The target is L-rhamnose mutarotase from Eubacteriales.

Target sequence: MEKRVWTGKILPGKLEEYIRTHQQIWPEMTEALNTQGIHNYTIWNNNDTVIGYYECESLQYADKVKQESEICKRWAELMGGIMVLDAEPETNEIKSYQQIFGHK

Starting nanobody, numbered sequentially along the chain rather than by an antibody scheme: QVQLVESGGGLVQAGGSLRLSCAASGITSSIQQMGWYRQAPGKERELVAGIVVRDDSTYYADSVKGRFTISRDNAKNTVYLQMNSLKPEDTAVYYCAAFVWSSFARFYWGQGTQVTVSS

Computed backbone of the complex, before any changes:
Amino acid sequence: MEKRVWTGKILPGKLEEYIRTHQQIWPEMTEALNTQGIHNYTIWNNNDTVIGYYECESLQYADKVKQESEICKRWAELMGGIMVLDAEPETNEIKSYQQIFGHK
Amino acid sequence: QVQLVESGGGLVQAGGSLRLSCAASGITSSIQQMGWYRQAPGKERELVAGIVVRDDSTYYADSVKGRFTISRDNAKNTVYLQMNSLKPEDTAVYYCAAFVWSSFARFYWGQGTQVTVSS
């Protein structure tokens, strides 16, 4: 079981749109998440901060499926007008997080 | 496949102004946001300002609101950062950034331009 945490900021005035698009998620996006093997996906918000967490069997497999998905491409295009992911400094990647604790 | 080239940095006295420019080339049709980050010695790179390509909406770090303005030209491959009322604390290398949509979110960076604000 592998896990990912990501963080970002909602752009000014876009919070209601961000919430609405997730509450009314495209059925095709739900299918894309299932194809990636993603489960227990949650997104949390306070003010302009958003935090996402999900689990899967393999992050490498999930990322490969996402990379090849036209639905995931369209979703990311929509999100690009609503929020910005936190950047990892000096790389081409989003900020990554290390798990430091777990309790079953 | 996005290249970003910054210009306009330099030395300026506190209270002065500078205008930074960033030209984007390559596959620019996939750029969703452009912006400016800065990095002072010994500190992490931090967001300064950004602009959404789709609707030109802008956002700013609290430390620069009211003093800095981000804008794009009509060609929309160039962004500017107008920096007014500069303070010594604004001294940093300023990096242009582009957020390019892909299956992974990606950032492209320029080489940076030095801004030094003397007291």

All structures and binding effects here are predicted from computer models of the interface, not measured.

With F107Y in the binder's CDR3, predicted binding suffers. The phenylalanine lies against target D86, A87 and I94. Tyrosine gains a hydrogen bond to the backbone of target L85 but gives up D86 and I94, while binder W109 loses its hydrogen bond to target T91. New contacts elsewhere apparently do not compensate, and the starting design remains the running best.

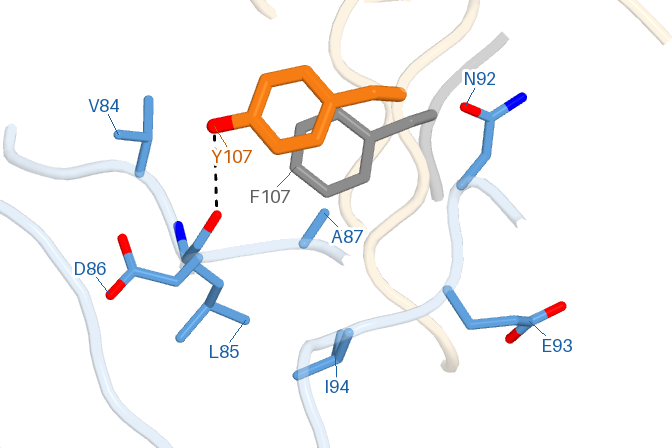
F107Y beside target L85, D86, A87 and I94, with the old side chain gray, the new one orange and target residues blue. Throughout, dashed lines are the polar contacts of just the one model drawn; the text goes by what most predictions agree on, which may be fewer bonds.

Grafting Y59W onto the running best leaves its predicted grip on the target about the same. This CDR2 tyrosine rests on target loop residues L11 and P12. The larger tryptophan also reaches target V84, to no evident benefit, so tyrosine stays.

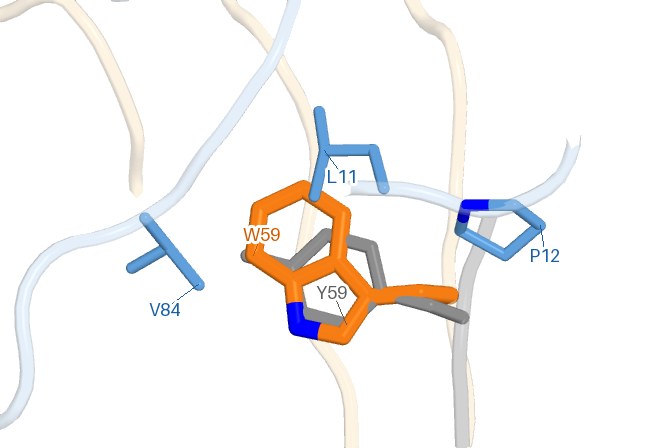
Y59W with target L11, P12 and V84.

In models of the complex, the Y59F variant binds about as favorably as the running best. Phenylalanine covers target L11 and P12 as tyrosine does, suggesting that the hydroxyl is dispensable. The substitution is not kept.

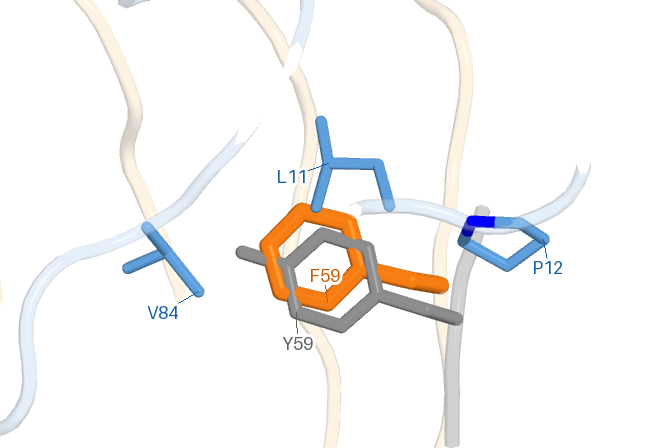
Y59F with target L11, P12 and V84.

With F107W, predicted binding improves. Like tyrosine, tryptophan gives up target D86 and I94 and forms a hydrogen bond to the L85 backbone, so that bond alone cannot explain the gain. The broader ring, however, also touches target V84, and binder Q33, L47 and F99 gain contacts with target L11, P12 and V84, respectively. This wider nonpolar coverage probably makes the difference, and the design becomes the running best.

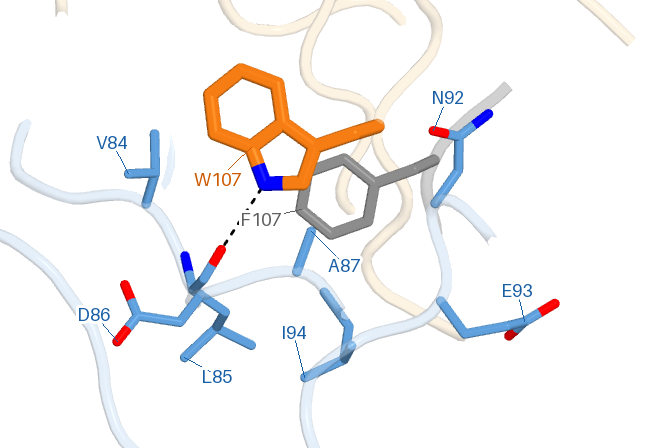
F107W with target V84, L85, A87 and N92.

Grafting W101F onto the running best tightens its predicted grip. In CDR3, the tryptophan meets target A76, M79, M83 and L85. Phenylalanine trades M83 for G80 and keeps the rest. The smaller ring may sit more comfortably where the target's helix meets its strand, though the contacts alone do not settle this. F101 is carried forward along with W107.

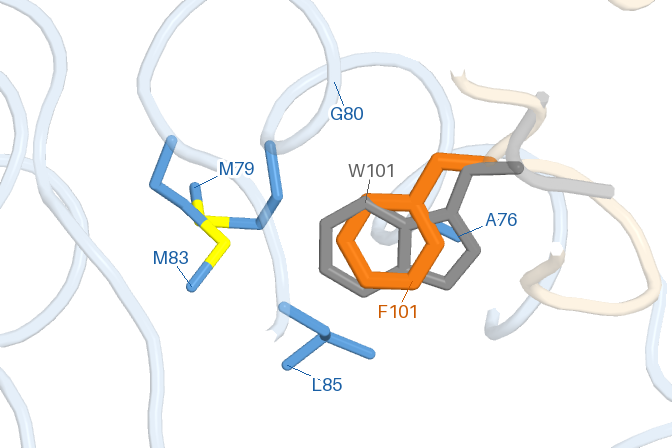
W101F with target A76, M79, G80, M83 and L85.

In models of the complex, the W107K variant binds far less favorably than the running best. Tryptophan lies across target V84, A87 and N92, whereas the lysine variant cannot be placed reliably. A flexible, charged chain is presumably a poor replacement for a broad ring on this surface. W107 stays.

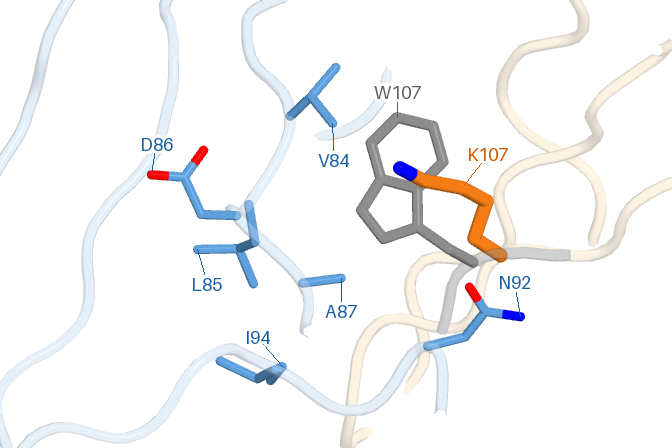
W107K with target V84, L85, A87 and N92.

With S102W in CDR3, predicted binding suffers badly. Serine forms a hydrogen bond with target E77, whereas tryptophan touches only target K73. In this version of the loop, the ring seems to find too little surface to repay the lost bond, and the substitution is set aside.

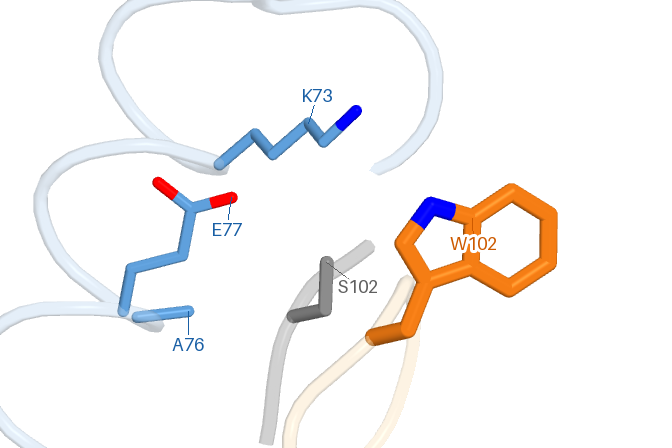
S102W with target K73, A76 and E77.

Grafting Y59V onto the running best greatly loosens its predicted grip, and no dependable binding arrangement emerges. Since tyrosine, tryptophan and phenylalanine all serve here, valine is probably too short to cover target L11 and P12. Y59 stays.

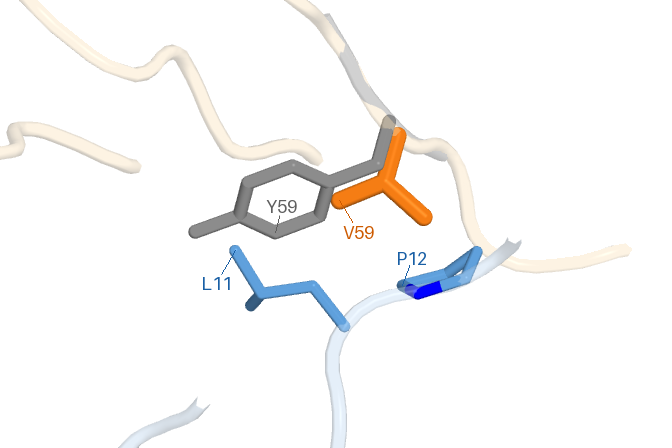
Y59V, overlaid on the earlier design's pose, with target L11 and P12.

In models of the complex, the A105G variant binds less favorably than the running best. The methyl group of this CDR3 alanine rests against target I94, while glycine only grazes I94 and L85. The lost packing, or a floppier loop, may outweigh the contacts gained by binder Q32, F101 and F104. Alanine is retained.

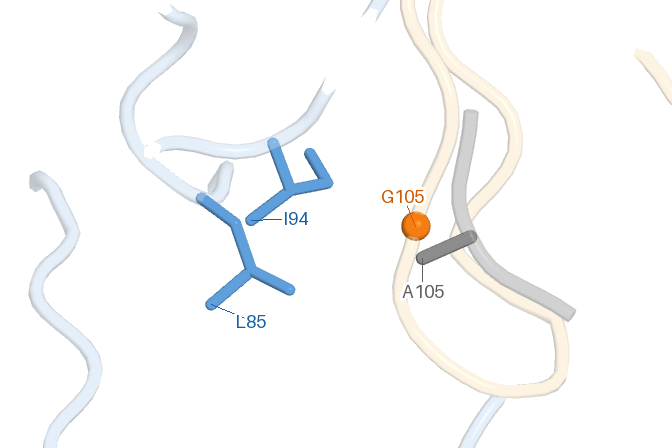
A105G with target L85 and I94.

With V52W and R54F in CDR2 plus F101Y and R106L in CDR3, predicted binding suffers severely. In the running best, binder V52 touches target G81, R54 skims target E77, F101 fills its nonpolar site, and R106 forms a salt bridge with target E93. The new design has no trustworthy placement, so no single substitution can be blamed, and all are dropped.

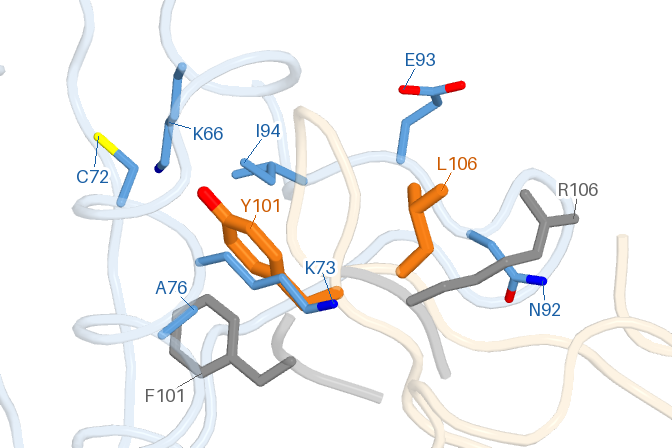
F101Y and R106L with target K73, A76, N92 and E93.

Grafting Q32S, R54H, F101Y and S102Q onto the running best sharply weakens its predicted grip. Binder Y101 keeps the phenylalanine's contacts and adds target M83. However, binder positions 32 (in CDR1), 54 and 102 all lose touch with target E77, and the serine's hydrogen bond goes too. That loss may contribute, as may a hydroxyl in the nonpolar site at 101. None is kept.

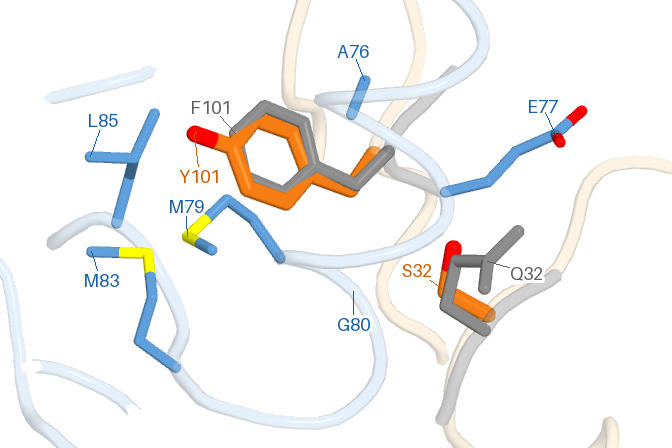
F101Y and Q32S with target A76, E77, G80 and M83.

In models of the complex, the variant with V52Q, F101K, S102R and R106Y binds far less favorably than the running best, and its position is uncertain. It puts a charge where binder F101 meets target M79 and L85, and removes the partners of target E77 and E93 at binder 102 and 106. Any of these could be costly, and the set is discarded.

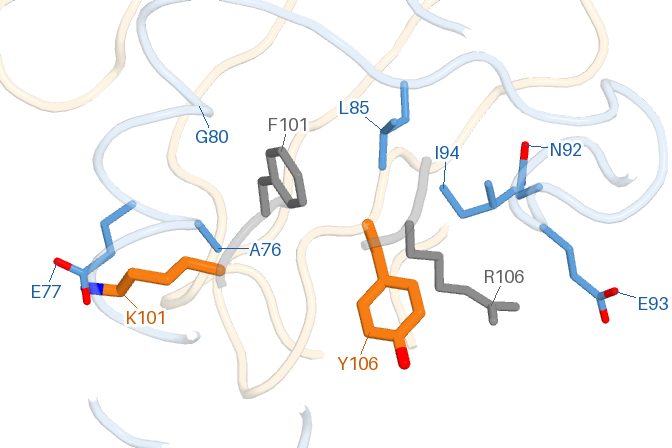
F101K and R106Y with target A76, E77, L85 and E93.

With F104M in CDR3, predicted binding falls steeply. Neither side chain makes a lasting contact with the target here, so direct contacts do not explain the result. Binder W107 does lose its backbone hydrogen bond with target N92, hinting that F104 helps shape the loop. Phenylalanine stays.

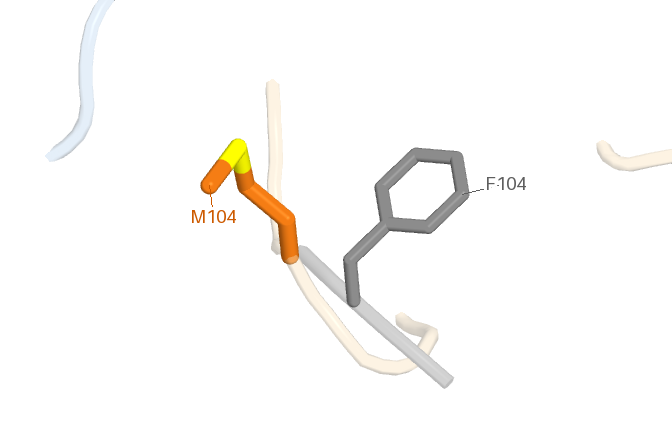
F104M, with no target residue near enough to be drawn.

Grafting Q32L, F99L, S102T and S103T onto the running best greatly loosens its predicted grip. Leucine at binder 99 loses the ring's contacts with target V84 and L85, and T102 lets go of target E77. Binder L32 adds target A76 and T103 forms a hydrogen bond with target Q67, but the whole binder shifts, pulling its Q33 from target L11 and M83 and its Y59 from target P12. The new contacts seem to come at the expense of established ones, and the design is dropped.

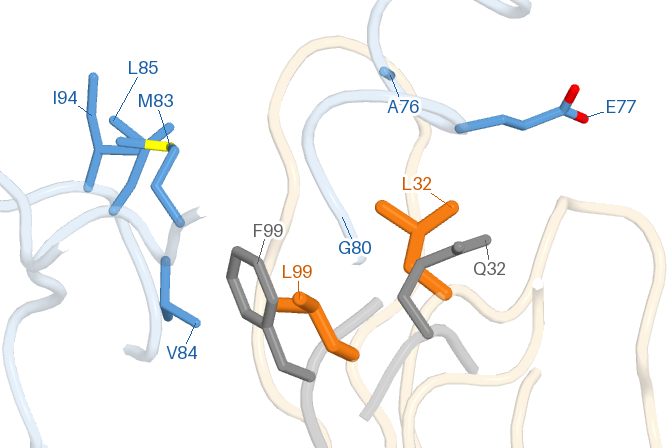
Q32L and F99L with target A76, G80, V84 and L85.

In models of the complex, the variant with Q32N, D56G, S102W and A105G binds more favorably than the running best, and replaces it. Binder N32 keeps target G80 but releases E77, position 56 in CDR2 stays clear of the target, and G105 again only brushes target L85 and I94. Binder W102 gives up the serine's bond to E77 but now spreads across target K66, Q67, C72, K73 and A76. Beside it, binder S103 gains a backbone hydrogen bond to target K66, and F104 reaches target D63.

S102W and A105G are each unfavorable alone. Glycine may let CDR3 bend so that the tryptophan can lie against the target's helices, but the credit belongs to the whole set of substitutions.

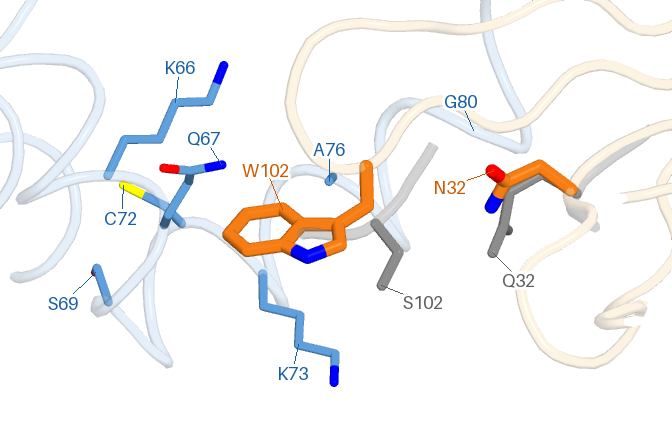
S102W and Q32N with target K66, Q67, C72, K73, A76 and G80.

With R54K, S57E, W102D and F104N, predicted binding suffers heavily, and the binder finds no reliable placement. The CDR2 positions only skim target E77 and K14 in the running best, whereas binder W102 and F104 together cover the surface from target D63 to A76. Replacing those rings with short polar side chains is the likeliest cause, though it is not tested separately. The running best stands.

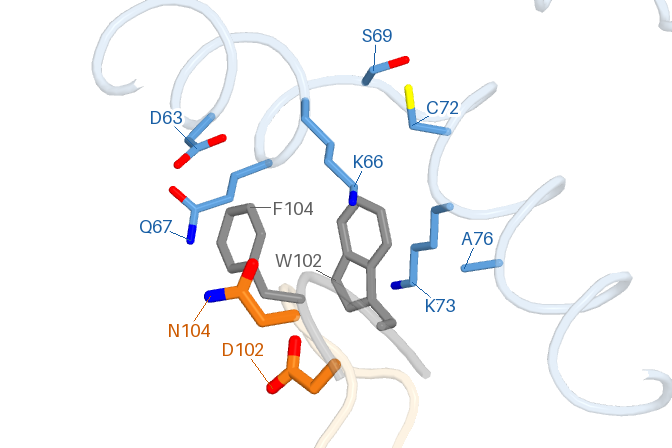
W102D and F104N, overlaid on the earlier design's pose, with target D63, K66, Q67, K73 and A76.

The best design overall carries Q32N, D56G, W101F, S102W, A105G and F107W. It is predicted to bind far better than the starting nanobody, through a confidently modelled interface.

Final sequence: QVQLVESGGGLVQAGGSLRLSCAASGITSSINQMGWYRQAPGKERELVAGIVVRDGSTYYADSVKGRFTISRDNAKNTVYLQMNSLKPEDTAVYYCAAFVFWSFGRWYWGQGTQVTVSS

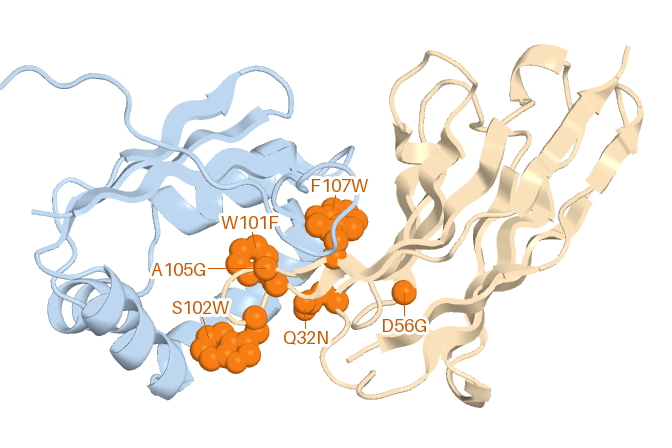
The final complex, with the target pale blue, the binder pale orange and side chains that differ from the start as orange spheres.

Against this target, the predictions favor an aromatic CDR3 with each ring matched to its site. Tryptophan at binder 107 covers target V84 and A87 and forms hydrogen bonds with the backbones of L85 and N92, with binder F99 alongside on target V84 and L85. Phenylalanine at binder 101 suits target A76, M79, G80 and M83. Binder W102 and F104 cover the helical surface around target K66 and Q67, although W102 is favored only in the company of N32, G56 and G105. Outside CDR3, binder Q33 forms hydrogen bonds with the backbones of target G80 and M83, and position 59 needs a ring over target L11 and P12, whether tyrosine, phenylalanine or tryptophan.

The predictions disfavor lysine or tyrosine at binder 107, valine at 59 and methionine at 104, and every combination that replaces F99, F101 or W102 also fares poorly. An added contact or hydrogen bond is no guarantee of a predicted gain: what seems to count is whether the rings can settle onto the target together.